The target is a DUF4351 domain-containing protein from Eisenbergiella, and the sequence here may be just one domain of it.

Target sequence: MSIFEYNEEEEMRKLREGEREIWEKRGKAKGKAEDLLLILEFRWTVPGWLKERIFQEADALQLESWMKAAMSAGTMKDFLEKTGLSET

The binder is a nanobody (VHH), starting as: QVQLQESGGGLVMTGGSLRLSCAVSGRTSSYDGIAWFRQAPGKEREFVSGMNWSGTLAYSADSVKDRFTISRDKTKNTVYLQMNSLKPEDTAVYYCAAAEYFDKKYYDSTSAYDYWGQGTQVTVSS

Predicted starting complex, target first:
Amino acid sequence: MSIFEYNEEEEMRKLREGEREIWEKRGKAKGKAEDLLLILEFRWTVPGWLKERIFQEADALQLESWMKAAMSAGTMKDFLEKTGLSET
Amino acid sequence: QVQLQESGGGLVMTGGSLRLSCAVSGRTSSYDGIAWFRQAPGKEREFVSGMNWSGTLAYSADSVKDRFTISRDKTKNTVYLQMNSLKPEDTAVYYCAAAEYFDKKYYDSTSAYDYWGQGTQVTVSS
Repeated sequence: MSIFEYNEEEEMRKLREGEREIWEKRGKAKGKAEDLLLILEFRWTVPGWLKERIFQEADALQLESWMKAAMSAGTMKDFLEKTGLSET
Repeated sequence: QVQLQESGGGLVMTGGSLRLSCAVSGRTSSYDGIAWFRQAPGKEREFVSGMNWSGTLAYSADSVKDRFTISRDKTKNTVYLQMNSLKPEDTAVYYCAAAEYFDKKYYDSTSAYDYWGQGTQVTVSS
């Protein structure tokens, strides 16, 4: 491998690592979104708009906050009020 | 807003049958749970039978589960309670109730339901 080919491979490797980090964050958020959905579906049939919003959320900390709200909510309306989520 | 109107109540002899209807009207498709409750004089309103709109979940109180059947007509936005083998203790005002979100754990609590009908009297004589 020449030094020029090695440098191109290194740059491609860096790009792939950046893409992997993005996909890992999305996977972590998706995993927490699935957990949140499981918590909610234990009690209620989750409406489609809410399921879509949950899976669109990329922030794992936000999803954890919603999971805490779901575990403490007495009703779905209480959950929506606590989280500020609404169909838009 | 969801509006509920019960019908089909009346006087029936012990052992007879009645079919209650609940017409659901108002803003479309914002509810997933429907149930029947009843209230005898001097008693609290109690759960009779309930279901989610898709029909995949249905529950009845133990005292009626072998005699009463909840069902719905997908085309008419109407829910039914078929009451068979009626007993004097079934005498009550029967209420239809609807919930925006069907509660799989507390389906038998009045607090789980957002909308209520006016009620229909069922009287079962000896």

The target site combines helical residues (F42, R43, M76, K77, L80) with loop residues (W44, T45, P47, G74, T75). Numbering is sequential along each chain, with no antibody scheme. All structures and outcomes here are computed, not measured. The starting nanobody, our first working design, has no reliably modelled binding pose.

## Mutant 1: positions 32, 100, 101

The binder gets D32→K in CDR1 plus E100→D and Y101→F in CDR3, with no starting contacts to go on. This is predicted to bind worse. The pose remains uncertain, so contacts can't explain why.

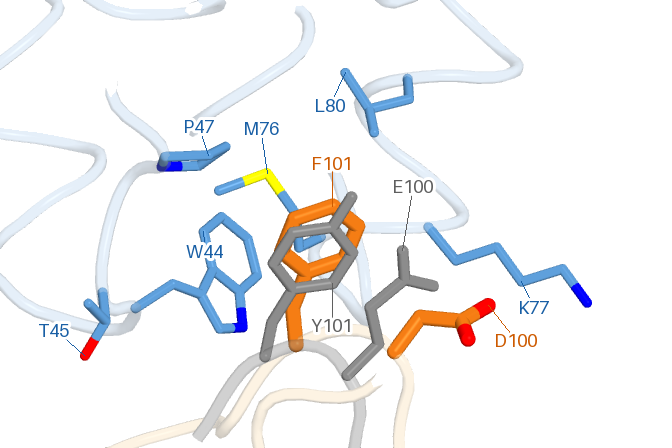
Y101→F and E100→D, old side chains gray and new ones orange, with target W44, P47, M76 and K77 in blue. In every panel, a dashed line is a polar contact in that particular model; the text goes by what most predictions agree on, which may be fewer bonds.

## Mutant 2: positions 102, 104, 105

F102→Y adds a hydroxyl to CDR3, K104→E reverses a charge and K105→R keeps one. The result is a predicted loss, again without a pose to interpret.

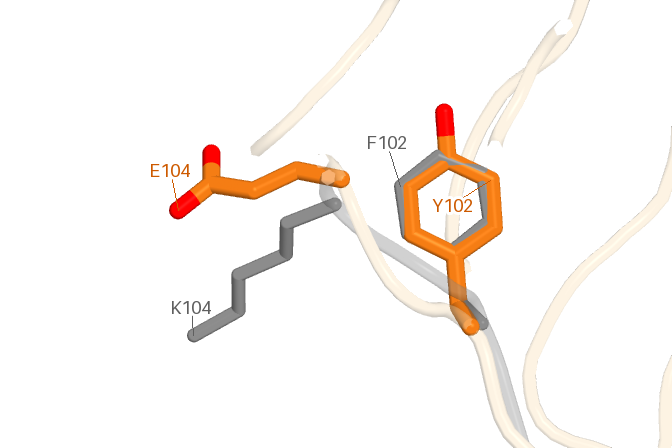
K104→E and F102→Y, with the old binder overlaid on the new pose and no target residue near enough to draw.

## Mutant 3: positions 102, 103, 104

F102→V, D103→V and K104→Q remove a ring and two charges from CDR3. Together they are predicted to destabilize the complex, and no dependable interface emerges to suggest a cause.

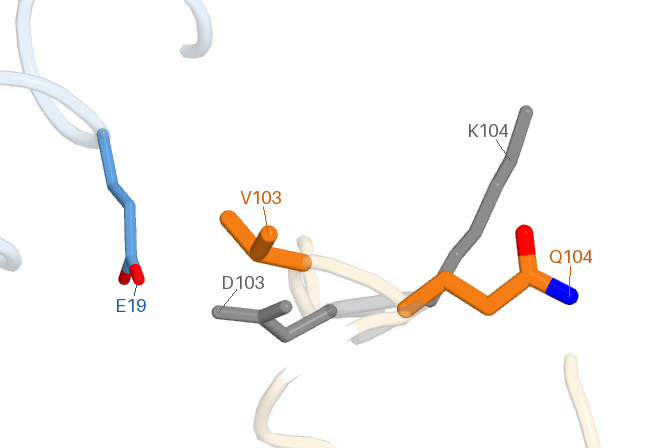
K104→Q and D103→V with target E19, the old binder overlaid on the new pose.

## Mutant 4: positions 104, 105, 106

K104→Y, K105→Q and Y106→Q remove two positive charges and move a tyrosine along CDR3. The predicted gain is large, and this becomes the working design.

There is now a well-defined pose. Binder Y104 lies against target R43 and W44, hydrogen-bonds to T45 and makes a backbone-to-backbone hydrogen bond with R43. Binder Q105 rests on target F42 and R43 and hydrogen-bonds to the F42 backbone, while Q106 only grazes R43. Losing the lysines plausibly eases the approach to that arginine, and the new ring offers a packing surface, but no mutation can be credited separately.

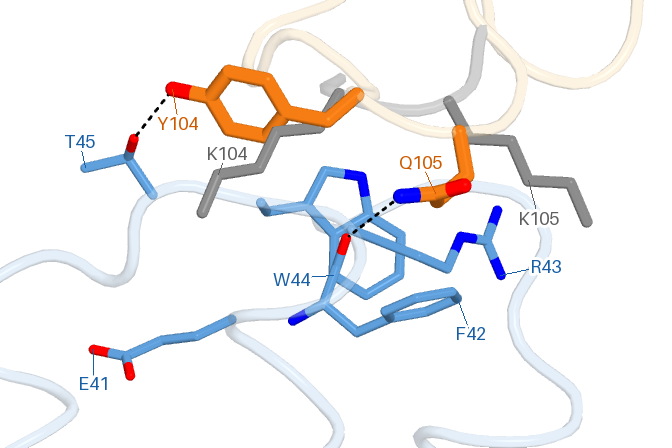
K104→Y and K105→Q with target F42, R43, W44 and T45.

## Mutant 5: positions 101, 102, 112

Next come Y101→V, F102→I and A112→E. Binder Y101 sits against target W44, P47 and M76; F102 brushes R43 and W44, and A112 brushes G74 and T75. The mutant is expected to be a far weaker binder and has no reliable pose. Valine may be too short to cover the hydrophobic patch under the tyrosine, though the other changes could contribute.

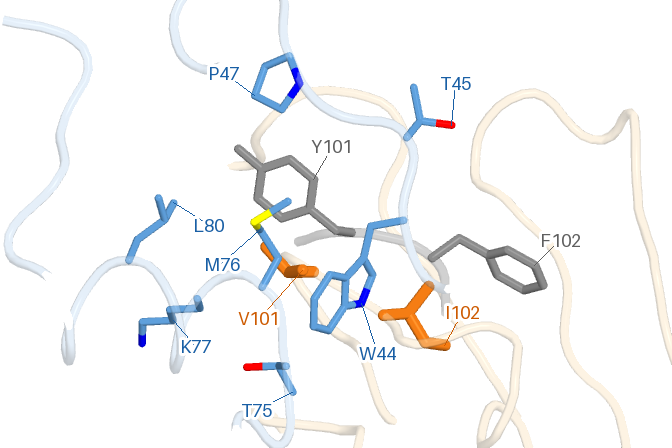
Y101→V and F102→I overlaid on the earlier pose, with target W44, P47 and M76.

## Mutant 6: position 101

Y101→W alone enlarges the ring that meets target W44, P47 and M76. It is predicted to bind worse. The tryptophan keeps W44 and M76 and reaches L80 but gives up P47, which may be a poor trade in this background.

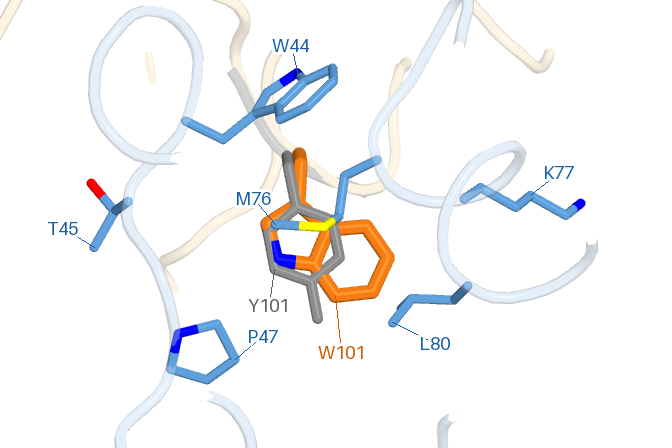
Y101→W with target W44, P47, M76 and L80.

## Mutant 7: position 100

E100→D shortens an acidic side chain that just reaches target K77. Predicted binding is essentially unchanged, and the working design keeps E100. Aspartate makes the same marginal contact, so length seems to matter little here.

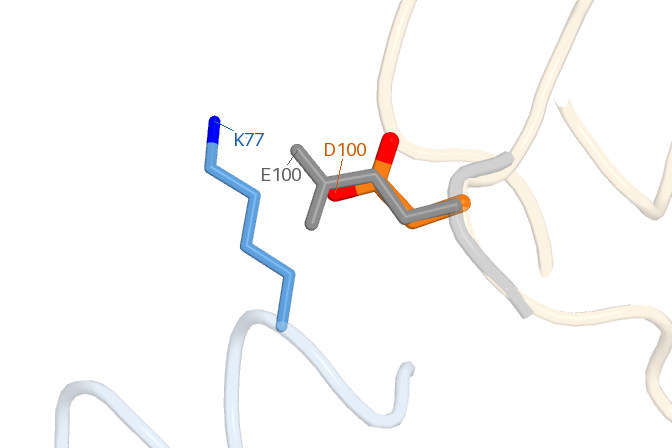
E100→D with target K77.

## Mutant 8: positions 111, 113, 115

S111→R, Y113→K and Y115→D put charges late in CDR3. The old residues touch the target lightly: S111 at G74 and T75, Y113 at T75, Y115 at K77. A large predicted loss follows, and the pose becomes uncertain. Such faint contacts hardly explain it; perhaps the tyrosines support the loop's shape, or the arginine crowds the interface.

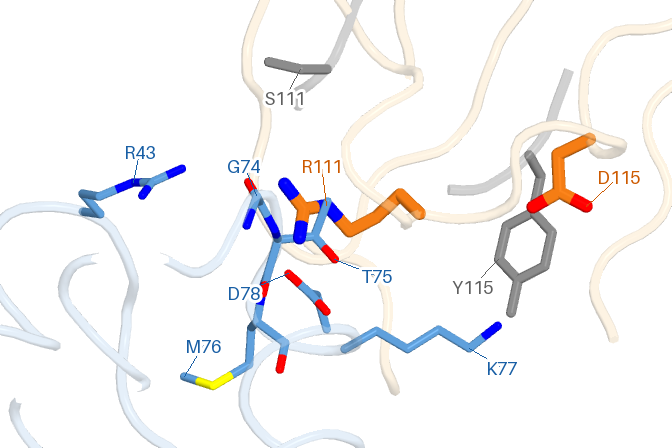
S111→R and Y115→D overlaid on the earlier pose, with target G74, T75 and K77.

## Mutant 9: positions 103, 111, 115

Here D103→E joins S111→R and Y115→R. Binder D103 lies against target R43 in a salt bridge, while the other two skim G74, T75 and K77. The set is predicted to destabilize the complex greatly, leaving no dependable pose. Glutamate's extra length might misplace the charge, or the arginines might be repelled by target K77.

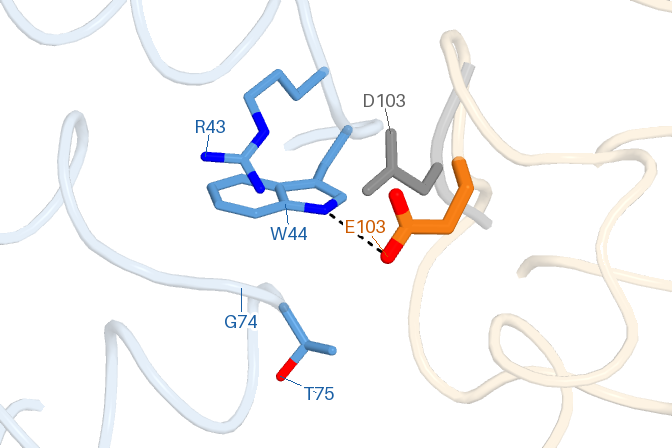
D103→E with target R43, W44, G74 and T75.

## Mutant 10: position 104

Y104→N puts a small amide in place of the ring engaging target R43, W44 and T45. It is predicted to bind far worse, and the binder can no longer be placed reliably. This single mutation isolates Y104 as important. Asparagine can hydrogen-bond, but probably lacks the necessary reach and flat surface.

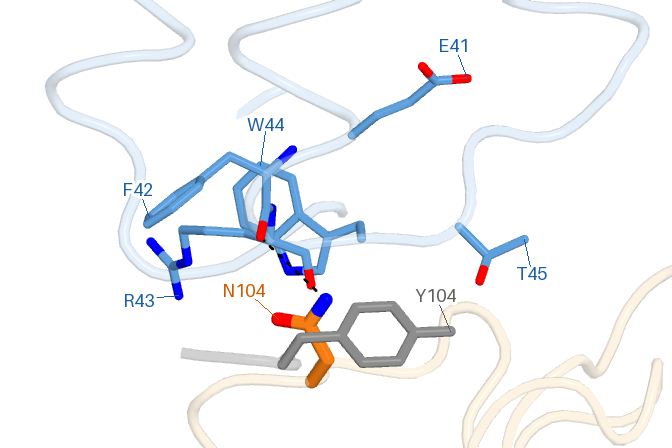
Y104→N with target R43, W44 and T45.

## Mutant 11: positions 103, 104, 111

D103→Y, Y104→P and S111→H replace two residues holding target R43 and one skimming G74 and T75. The predicted loss is large, with no settled pose. Tyrosine cannot form the salt bridge, and proline lacks both an aromatic ring and a backbone NH, so either could undo the hold on R43.

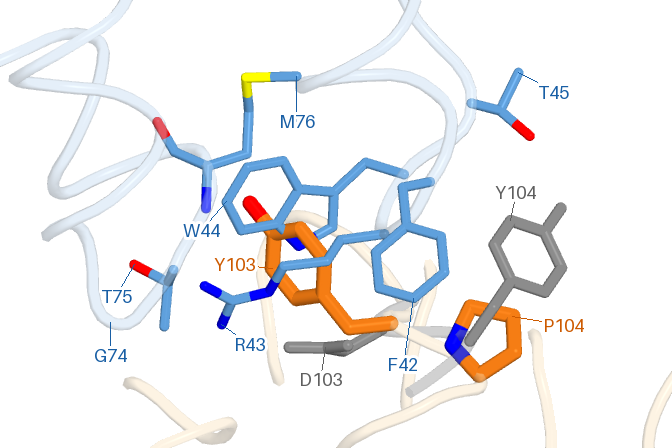
Y104→P and D103→Y overlaid on the earlier pose, with target R43, W44 and T45.

## Mutant 12: positions 104, 113, 115

Y104→L, Y113→T and Y115→M remove the ring on target R43 and W44, along with those grazing T75 and K77. This is expected to be a much weaker binder, and its pose is unresolved. Hydrophobicity alone may not suffice at 104, although the other two mutations confound that reading.

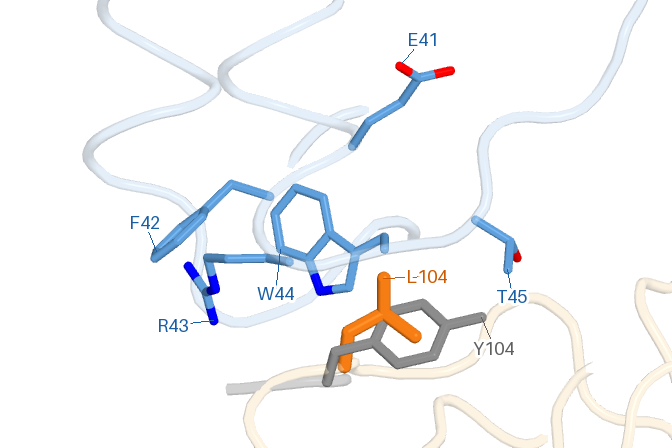
Y104→L with target R43, W44 and T45.

## Mutant 13: positions 101, 102, 104

Y101→E, F102→L and Y104→A replace aromatics that between them meet target R43, W44, T45, P47 and M76. They are predicted to destabilize the complex severely, and no clear pose survives. Likely causes are a charge facing a hydrophobic patch and the loss of Y104's packing.

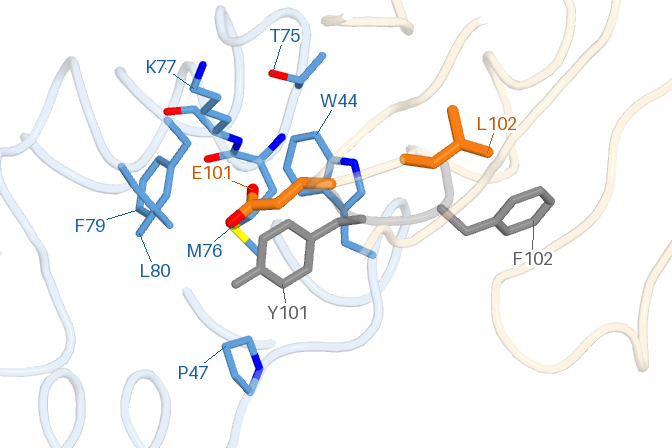
Y101→E and F102→L overlaid on the earlier pose, with target W44, P47 and M76.

## Mutant 14: positions 32, 54, 101

Y101→W returns with D32→W in CDR1 and S54→D in CDR2. Binder Y101 rests on target W44, P47 and M76, whereas D32 and S54 make no consistent contact. The combination is predicted to bind better and becomes the working design.

W101 meets target W44, M76, K77 and L80. Binder Y31 now settles onto target T45 and P47, and binder E100 onto K77. Since Y101→W alone is a predicted loss, one or both companions must matter, yet neither steadily touches the target. They may reposition the loops so that Y31 covers the proline W101 leaves.

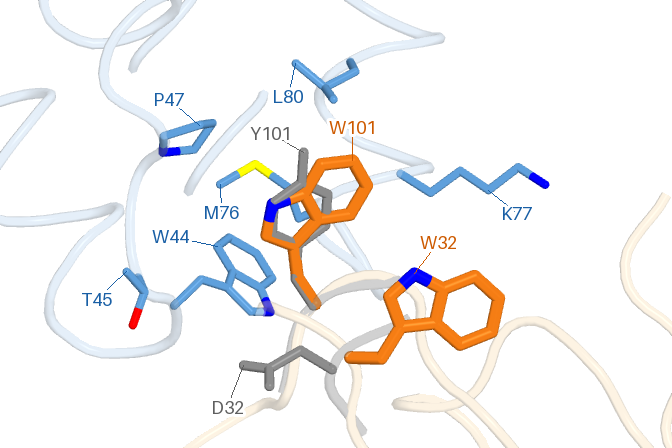
Y101→W and D32→W with target W44, P47, M76, K77 and L80.

## Mutant 15: positions 102, 105, 106

The mutations are F102→W, Q105→F and Q106→D. Binder Q105 hydrogen-bonds to the target F42 backbone, while F102 and Q106 make glancing contacts around R43. The mutant is predicted to bind much worse, without a trustworthy pose. Phenylalanine's side chain cannot make that hydrogen bond, a plausible cause but not an isolated one.

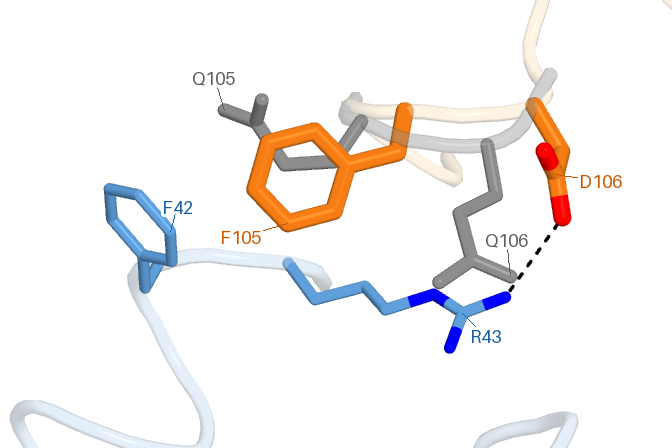
Q105→F and Q106→D with target F42 and R43.

## Mutant 16: position 58

A58→I enlarges a CDR2 residue with no persistent target contact. It is predicted to stabilize the complex and is carried into the working design.

I58 has no persistent contact either. Meanwhile, binder E100 loses a salt bridge to target K77, and W101 loses its packing against target W44. The contacts don't explain the gain; better packing within the nanobody is one guess.

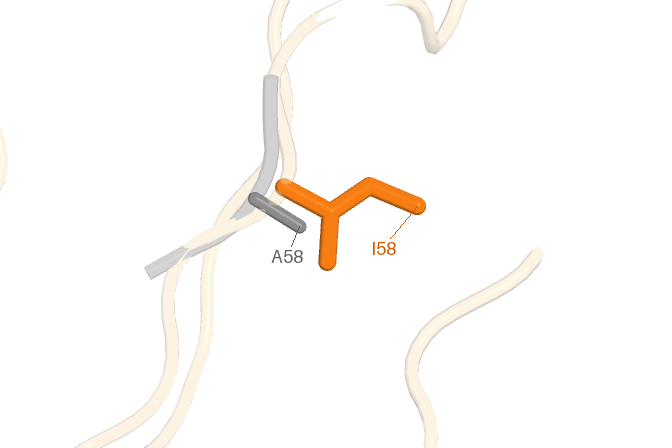
A58→I, with no target residue near enough to draw.

## Mutant 17: positions 31, 112, 115

Y31→R, A112→L and Y115→E change the ring lying on target T45 and P47 and two residues just reaching T75 and K77. The outcome is a large predicted loss, with no reliable pose. Aromatic rings stack well on proline, so losing Y31 is a reasonable suspect, though either companion could share the blame.

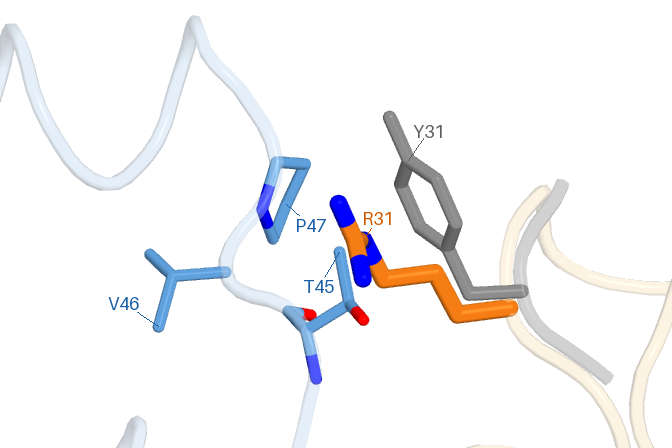
Y31→R overlaid on the earlier pose, with target T45, V46 and P47.

## The resulting design

Mutant 16 is the overall best, carrying D32→W, S54→D, A58→I, Y101→W, K104→Y, K105→Q and Y106→Q. It is predicted to bind far better than the start, through a confidently modelled interface.

Final sequence: QVQLQESGGGLVMTGGSLRLSCAVSGRTSSYWGIAWFRQAPGKEREFVSGMNWDGTLIYSADSVKDRFTISRDKTKNTVYLQMNSLKPEDTAVYYCAAAEWFDYQQYDSTSAYDYWGQGTQVTVSS

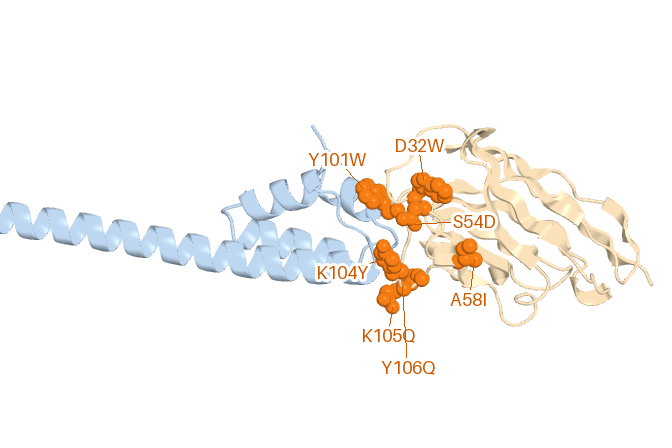
The whole final complex, target pale blue and binder pale orange, with side chains that differ from the start as orange spheres.

The predictions favor a CDR3 that grips target F42 through T45. That means an acid at binder 103 for the R43 salt bridge, tyrosine at 104 for packing and hydrogen bonding, and a neutral hydrogen-bonding side chain such as glutamine at 105 for the F42 backbone. Y104 has the most direct support.

They also favor an aromatic at binder 101 against target P47, M76, K77 and L80, and another at 31 over T45 and P47. Tryptophan at 101 comes out ahead only alongside W32 and D54, and I58 helps without steady contact. Binder D114, never mutated, hydrogen-bonds to target T75 and lies against T75 and K77.

On these predictions, avoid replacing Y104, and be wary of stripping the rings at 31 and 101 or adding charges at 111–113 and 115, though those changes appear only in combinations.